The binder covers a mostly helical face of a bacterial gluconate 2-dehydrogenase subunit 3 family protein, where nonpolar side chains lie among arginines and adjoining loops. Every structure and binding outcome here comes from computation, and none has been measured.

The target sequence: MITIDDVRAQLAWVADTLIPSDKDLGMPSATEAGIVTELIPRALRARDDLSETFLNTLAELPADAPADPLGAIRGLGQPAFDMVTRMIAGAYFLNPAVTAALGYPGQEALRDTPDYDEIAEVTARVAARGPVYIPTPR

The starting binder, a 63-residue minibinder with two helices: MSKFFAKNLLKTFDFIMELLIEDFKEENDSEDYEEFSKEIRKELKKALEKFIKEYEEKYGDDD

Here is the predicted structure of the unmutated complex.
Amino acid sequence: MITIDDVRAQLAWVADTLIPSDKDLGMPSATEAGIVTELIPRALRARDDLSETFLNTLAELPADAPADPLGAIRGLGQPAFDMVTRMIAGAYFLNPAVTAALGYPGQEALRDTPDYDEIAEVTARVAARGPVYIPTPR
Amino acid sequence: MSKFFAKNLLKTFDFIMELLIEDFKEENDSEDYEEFSKEIRKELKKALEKFIKEYEEKYGDDD
């Protein structure tokens, strides 16, 4: 039986190929958001009926990113490509920092899952933005 | 985020909502799922549509 550990390398490069970092839009890459370490495990627990197919599909890919990573992912065939893309997108959006970056007003949802120390730490890092002052609000 | 992925976000929206609801059920065994999911679905869809519009305005389909 294939586990997440068996495909960690594939998951990392596949996810970052689909969702690279975008500082202009404030979106982390998939691996920066914790997709390998936290979000995919959560998504697979929520949809354990998809776990075997998802992991087996990733195992078909090489452990090191090939020269054309998007082409390799598309080469799985359309049904497999759609499933991998959907699972990664779904897992990515489980992260409240990701939905906050979209401008989703999820403050009340965050309070319903009280992880205040983690939220406070993230907020503190953002607030520790040097002395650069931008007077015009966005 | 690649243009391909951004264009497919709305196609995957129902699955994204399925995962959010299932993850929420693990913490809450509540009858309020219908109203809660309706509110989240509305706000998340609005945020995704706004994000896709901003993506297209900022990058101008150059992907």
């Amino acid at each position: 039986m294939i586990t997440i550990d068996d495909v960690r390398a594939q998951l990392a490069w596949v996810a970052d190929t689909l969702i690279p970092s975008d500082k202009d839009l404030g979106m982390p890459s998939a691996t920066e958001a914790g997709i390998v370490t936290e979000l995919i495990p959560r998504a697979l627990r929520a949809r354990d009926d998809l776990s075997e197919t998802f992991l087996n599909t990733l195992a078909e890919l090489p452990a090191d990113a090939p020269a054309d990573p998007l082409g390799a992912i598309r080469g799985l065939g359309q049904p497999a490509f759609d499933m991998v893309t959907r699972m990664i997108a779904g897992a990515y959006f489980l992260n409240p920092a990701v939905t906050a970056a979209l401008g989703y007003p999820g403050q009340e949802a965050l309070r319903d899952t009280p992880d205040y120390d983690e939220i406070a730490e993230v907020t503190a890092r953002v607030a520790a933005r040097g002395p650069v002052y931008i007077p015009t609000p966005r | 985020m690649s243009k391909f992925f951004a264009k497919n976000l709305l196609k995957t929206f129902d699955f994204i909502m399925e995962l959010l609801i299932e993850d929420f059920k693990e913490e809450n065994d509540s009858e309020d799922y219908e109203e809660f999911s309706k509110e989240i679905r509305k706000e998340l869809k609005k945020a995704l549509e706004k994000f896709i519009k901003e993506y297209e305005e900022k990058y101008g389909d150059d992907d």

Binder F15 lies against the target's R47, L50, R86 and M87, while binder Y59 hydrogen-bonds to target D22 and touches L25. Is there a predicted binding penalty from F15A+Y59I? Yes, a penalty. No reliable bound arrangement emerges, perhaps because alanine cannot fill the ring's space and isoleucine cannot supply the hydrogen bond. The starting design stands.

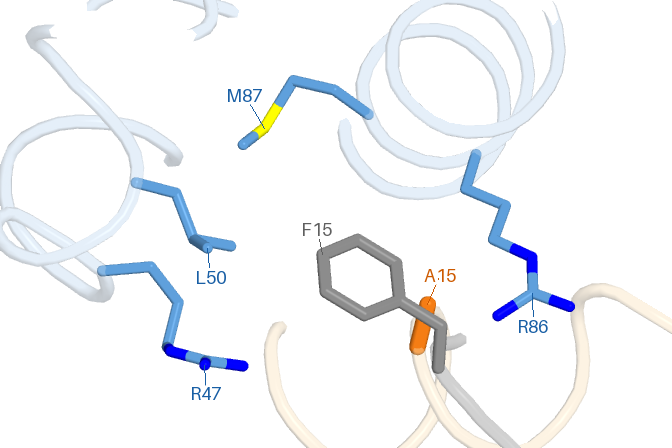
F15A beside target R47, L50, R86 and M87, with the old side chain gray, the new one orange and target residues blue. Dashes in these pictures mark polar contacts in a single prediction; a bond that most other predictions lack is treated as absent in the text.

L19, in the binder's first helix, rests on target A43, R47 and G90. Does L19I improve predicted binding? Yes. Isoleucine keeps those neighbors and adds target L94, so its branching seems to suit the surface around the small alanine and glycine. This becomes the best design so far.

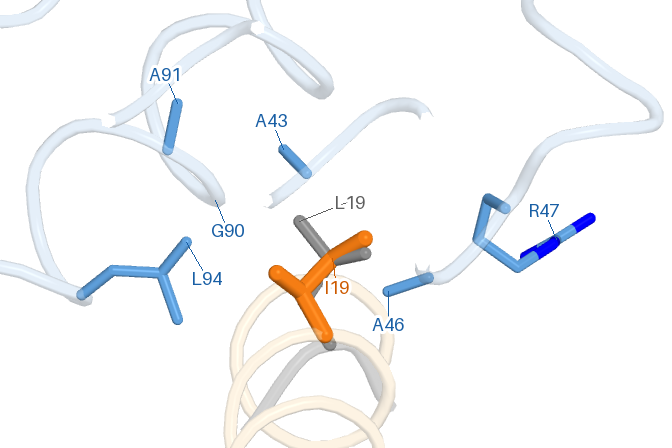
L19I among target A43, A46, R47, G90 and L94.

Binder E26 grazes target R45, and L44, in the second helix, leans on target Y104. Which way does predicted affinity move with E26S+L44I? Downward. Serine finds no lasting partner, and isoleucine only brushes target T99 and Y104. The binder also shifts, and its S2 loses its hydrogen bonds to target L18, which may explain part of the decline.

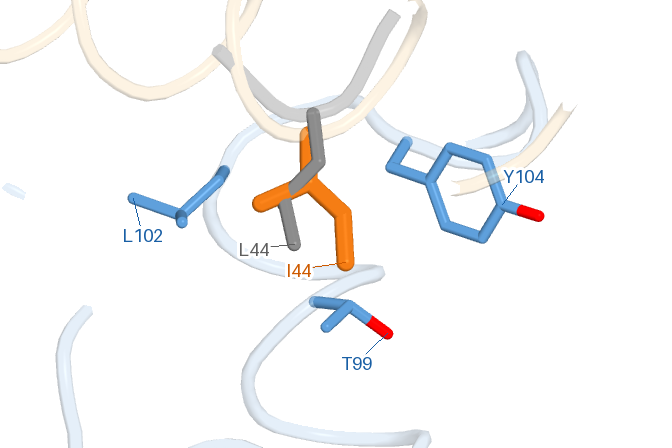
L44I near target T99, L102 and Y104.

Binder F4 touches target F81, and binder D23 forms a salt bridge with target R42 while contacting L94. Is F4I+D23E worth synthesizing for tighter binding? No, it is predicted to bind worse. I4 reaches target L70, R74 and F81, and E23 keeps the salt bridge but leaves L94. The backbone bond from binder S2 to target L18 also goes, so the longer acid may unsettle the helix.

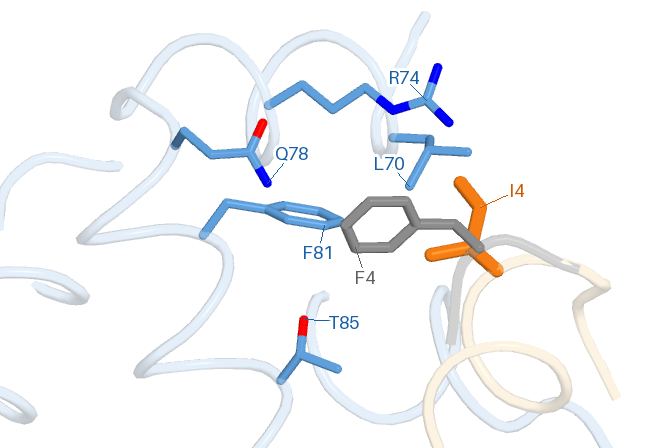
F4I with target L70, R74, Q78, F81 and T85.

A47, in the binder's second helix, sits against target L102. Does A47W favor or disfavor predicted binding? It strongly disfavors it. The complex can no longer be modelled with confidence, probably because tryptophan needs far more room than this close approach allows.

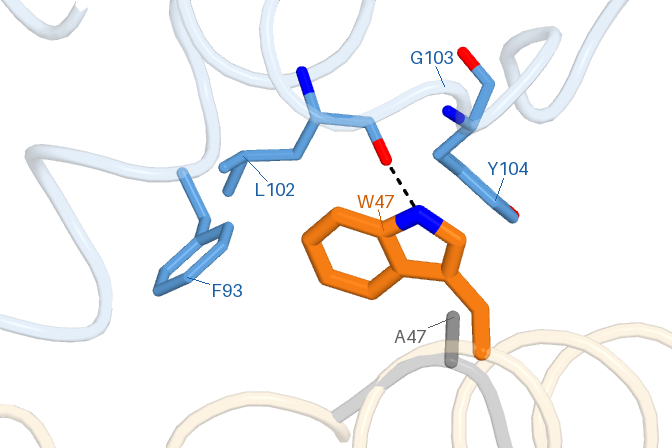
A47W beside target F93, L102, G103 and Y104.

The binder's loop residue N28 has no lasting target contact, while its L44 meets target Y104. Does N28G+L44I render the binder less effective in the prediction? Yes, and its placement becomes uncertain. Glycine may loosen the loop, but L44I has now appeared in two losing variants, which casts suspicion on it without isolating it.

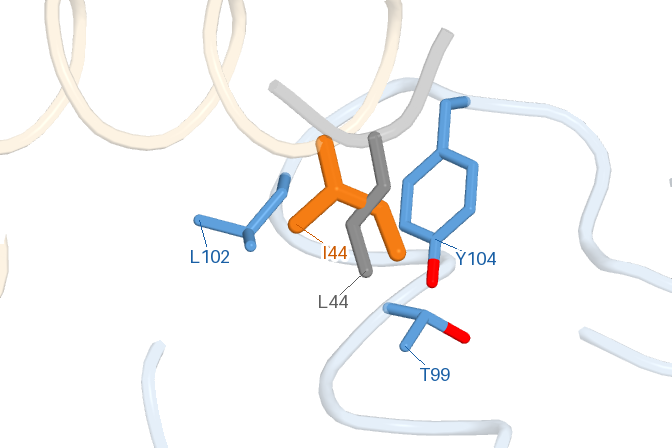
L44I next to target T99, L102 and Y104.

Binder F4 contacts target F81, and binder E27 has no regular partner. Any predicted binding penalty from F4V+E27K? None; it is a bonus, and both substitutions are kept. Valine still meets F81, and binder I40 gains target Y104. K27 lies against target R42 despite their like charges, so the contacts offer no clear explanation.

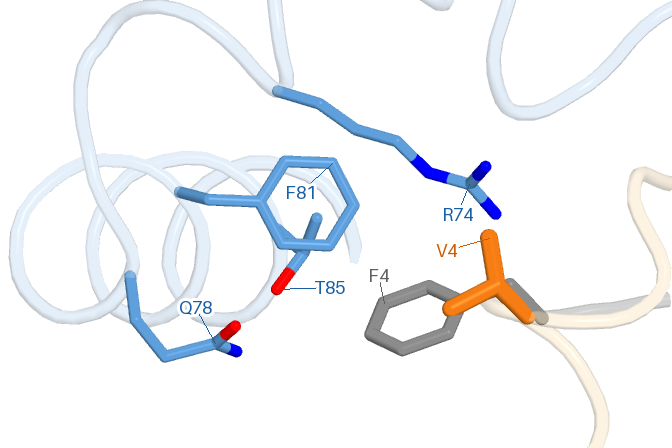
F4V near target R74, Q78, F81 and T85.

D23, in the binder's first helix, pairs with target R42 and touches L94. Does D23P improve modelled binding? No, it makes it much worse, leaving no dependable docking position. Proline removes the negative charge and a backbone hydrogen-bond donor, so it probably costs both the salt bridge and the helix's regular shape.

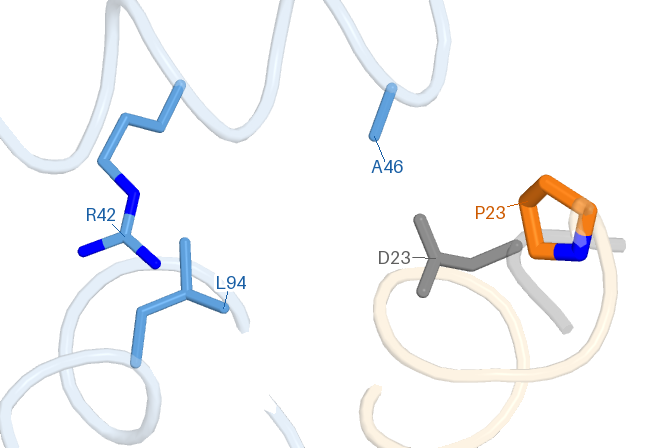
D23P beside target R42, A46 and L94.

Binder L20 rests on target L94, and binder E54 skims target L25. Where does computed affinity go with L20T+E54L? Down. Threonine touches target Q107 instead of L94, and L54 still only skims L25. Binder K58 trades target L25 for a salt bridge with D24, and binder I40 loses target Y104. Lost nonpolar contact plausibly outweighs the new charge pair.

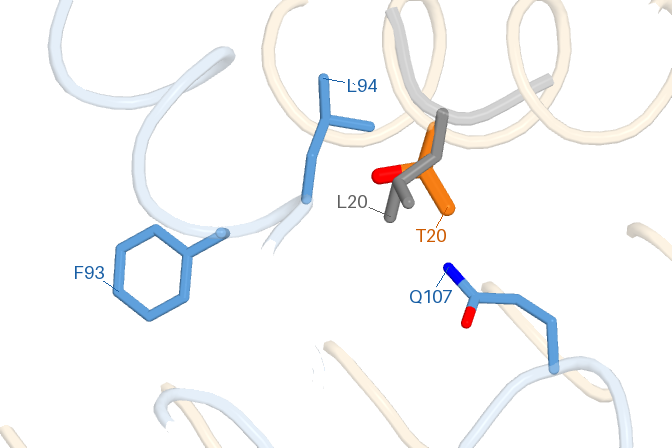
L20T with target F93, L94 and Q107.

Binder E22 touches target A46, and binder E26 forms a salt bridge with target R45. Is E22F+E26W worth making for a tighter binder? Probably not; predicted binding looks unchanged, and the pair is left behind. Both rings lie against R45, F22 retains A46, and binder D23 takes over the salt bridge. Binder I19 and I40 lose target R47 and Y104 respectively, so gains and losses may cancel.

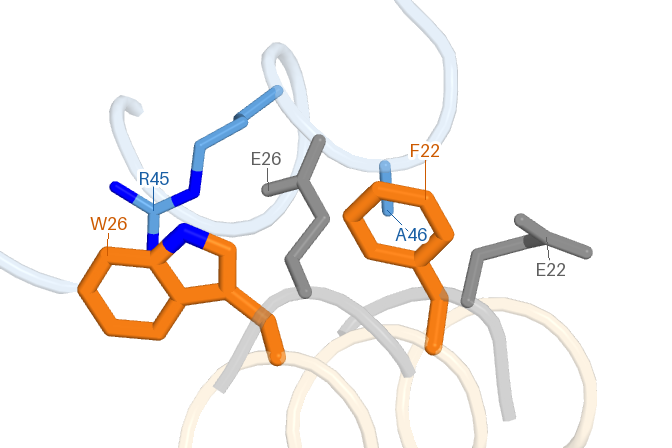
E22F and E26W beside target R45 and A46.

In the binder's first helix, L9 meets target F93 and E22 meets target A46. Is modelled binding favored or disfavored by L9G+E22D? It is heavily disfavored, and no trustworthy complex results. Glycine strips away the side chain that meets F93, and both new residues are poorer helix formers, so fold and interface may suffer together.

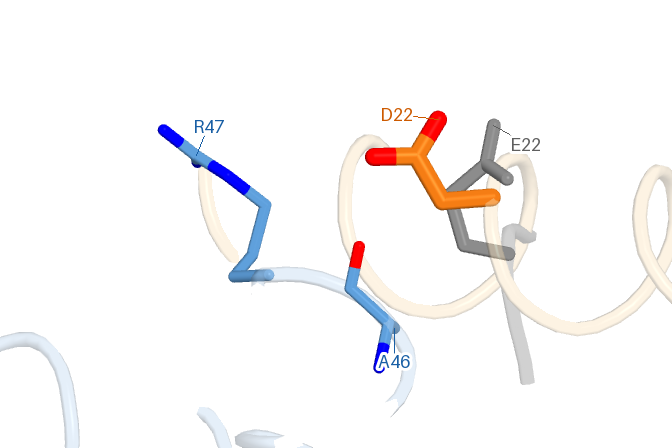
E22D near target A46 and R47.

Binder T12 touches target R86, binder F24 has no consistent contact, and binder L44 lies on target T99 and Y104. Does T12M+F24Y+L44M make the binder less effective, as modelled? No, more effective, and all three carry forward. M12 spans target T85, R86 and A89; Y24 touches target Q107 and hydrogen-bonds to E108 and R111; M44 keeps leucine's partners. Longer reach and the new hydroxyl may both help, though their shares cannot be separated.

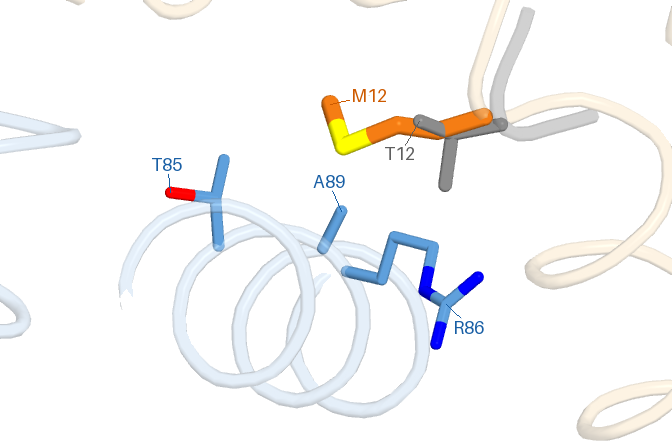
T12M against target T85, R86 and A89.

Binder L20 now contacts target L94 and Q107, while binder E22 remains on target A46. Does L20M+E22F carry a predicted binding penalty? No, it brings a gain and becomes the best design so far. Methionine lightly touches target F93, L94, T99, Y104 and Q107, and F22 covers target R45 and A46. The ring may suit the arginine's long side chain, but E22F was neutral alongside E26W, so it cannot claim the gain alone.

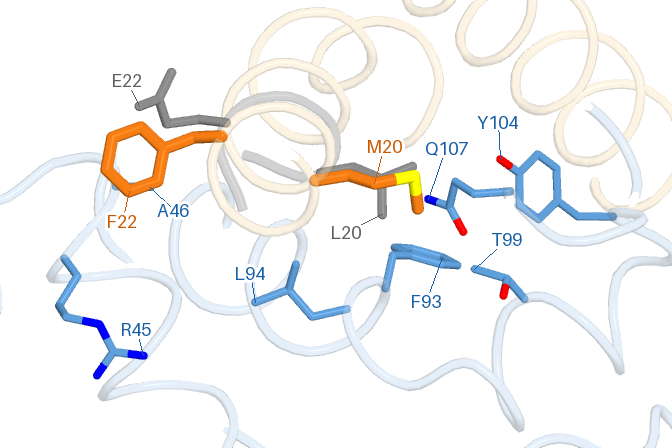
L20M and E22F with target R45, A46, F93, L94, T99, Y104 and Q107.

Binder M12 stretches over target T85, R86 and A89, and binder K27 sits near the similarly charged target R42. Does M12F+K27E improve predicted binding? No, it worsens it. F12 exchanges A89 for target D82, E27 finds no steady partner, and binder L48 loses target L102. Although binder K11 gains a salt bridge with D82, the rigid ring may fit less well than methionine.

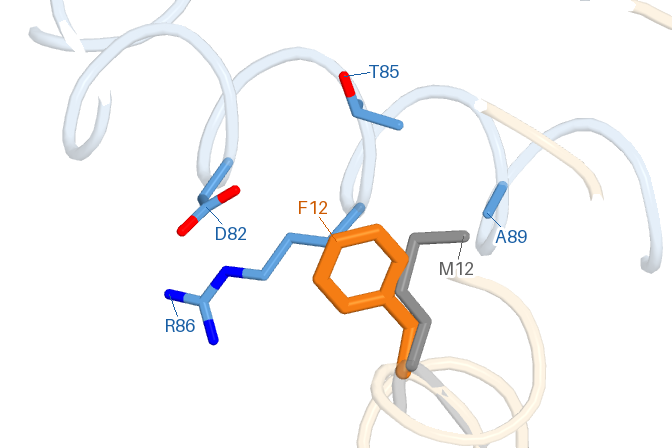
M12F with target D82, T85, R86 and A89.

E39, in the binder's second helix, touches target L110. In which direction does E39I move expected affinity? Neither; it stays about level, so glutamate remains. Isoleucine touches the same leucine, suggesting that glutamate's carbon chain already supplies what this contact needs.

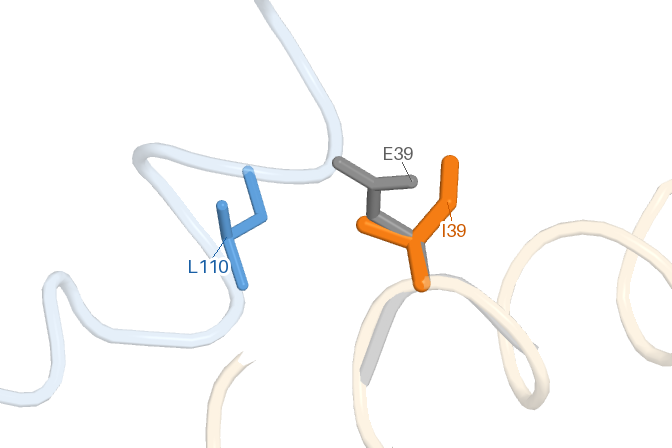
E39I beside target L110.

Binder F36 lies against target Q107, L110 and R111, while binder K50 makes no persistent contact. Is F36I+K50R worth synthesizing if the goal is tighter binding? Yes, likely so by the prediction, and both are retained. I36 keeps L110 and R111, and R50 brushes target L102, G103 and Y104. Binder M20, K42 and E43 gain contact with target Y104, D117 and P105 respectively, hinting that the binder settles closer here.

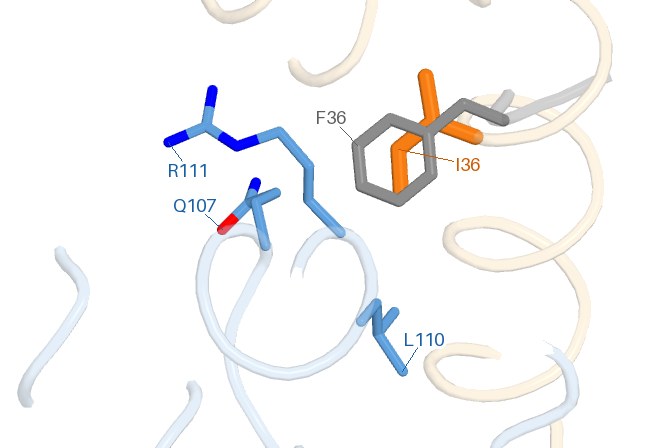
F36I near target Q107, L110 and R111.

Binder S2 hydrogen-bonds to the backbone of target L18, binder E18 pairs with target R47, and binder I19 covers target A43, A46, G90 and L94. Does S2F+E18T+I19L work for or against predicted binding? Strongly against. F2 moves to target L70, T18 loses the salt bridge, and L19 keeps only A43 and G90. Binder M1 and V4 lose contacts too, suggesting that the N-terminus comes loose, while reversing L19I probably adds to the cost.

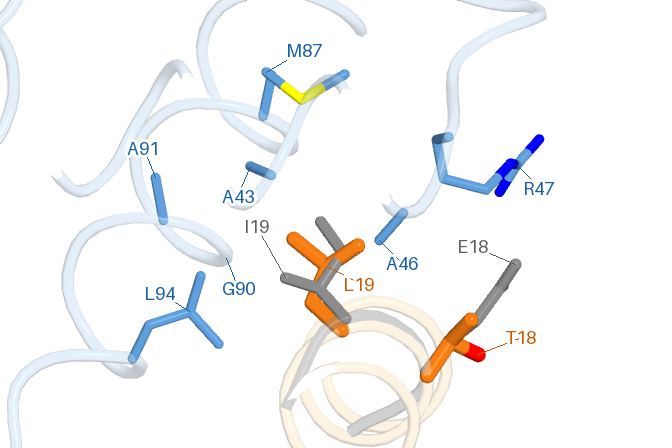
I19L and E18T with target A43, A46, R47, M87, G90 and L94.

Binder M12 contacts target T85, R86 and A89, and binder Y55 rests on target L25. Does M12I+Y55V leave a less effective binder in the model? Yes, far less effective. I12 retains only R86, V55 still touches L25, and binder M1 and S2 lose their hydrogen bonds to target P20 and L18. The shorter, branched side chains may seat the helices poorly.

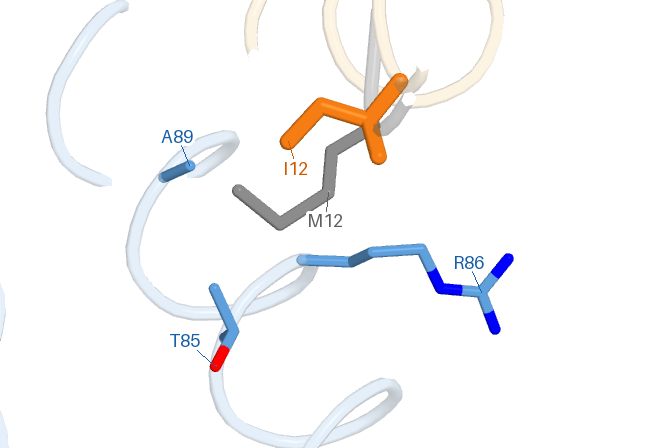
M12I beside target T85, R86 and A89.

Binder D23 pairs with target R42 and touches L94; binder E43 contacts target Y104, P105, L110 and Y116, close to the like-charged D117. Any predicted binding penalty from D23E+E43D? Yes, a penalty. E23 keeps both partners, but D43 reaches only Y104 and P105. Binder M20, F22 and I36 also lose contacts. Side-chain length seems to matter even when charge is preserved.

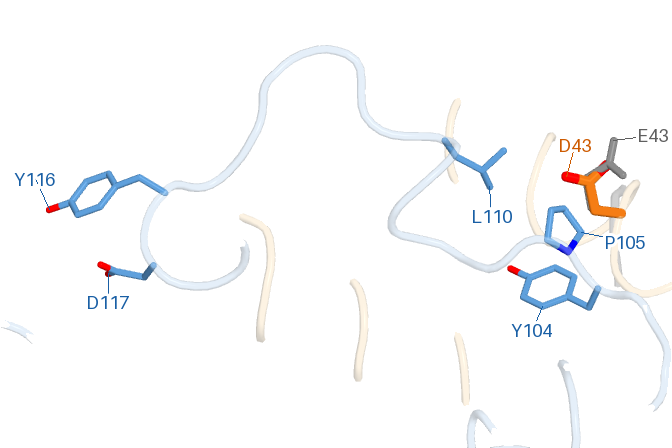
E43D with target Y104, P105, L110, Y116 and D117.

The overall best design carries F4V+T12M+L19I+L20M+E22F+F24Y+E27K+F36I+L44M+K50R. Its interface is modelled with confidence, and it is predicted to bind far better than the start.

Its sequence is: MSKVFAKNLLKMFDFIMEIMIFDYKEKNDSEDYEEISKEIRKEMKKALERFIKEYEEKYGDDD

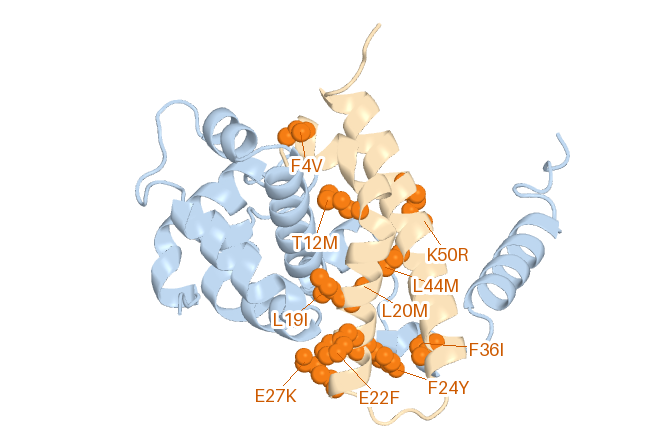
The final complex, with the target pale blue, the binder pale orange and side chains that differ from the start as orange spheres.

For this target, the predictions favor a first helix with a well-fitted nonpolar face. Binder L9 and I16 meet target F93, F15 lies among target R47, L50, R86 and M87, and isoleucine at 19 covers target A43, G90 and L94. Methionine appears at 12, 20 and 44 in improved variants, though always with other substitutions. On the second helix, binder position 47 appears to need a small side chain, while L48, F51, Y55 and Y59 cover the target's L102 and L25 region.

Around this core, the favored design keeps binder E18 and D23 opposite target R47 and R42, a tyrosine at 24 bonding to target R111, glutamate's reach at 43, and N-terminal backbone bonds to target L18 and P20. The clearest things to avoid are tryptophan at binder position 47 and proline at 23. Glycine at 9, alanine at 15, glutamate at 23, and isoleucine at 12 or 44 are also suspect, although each is seen only in combination.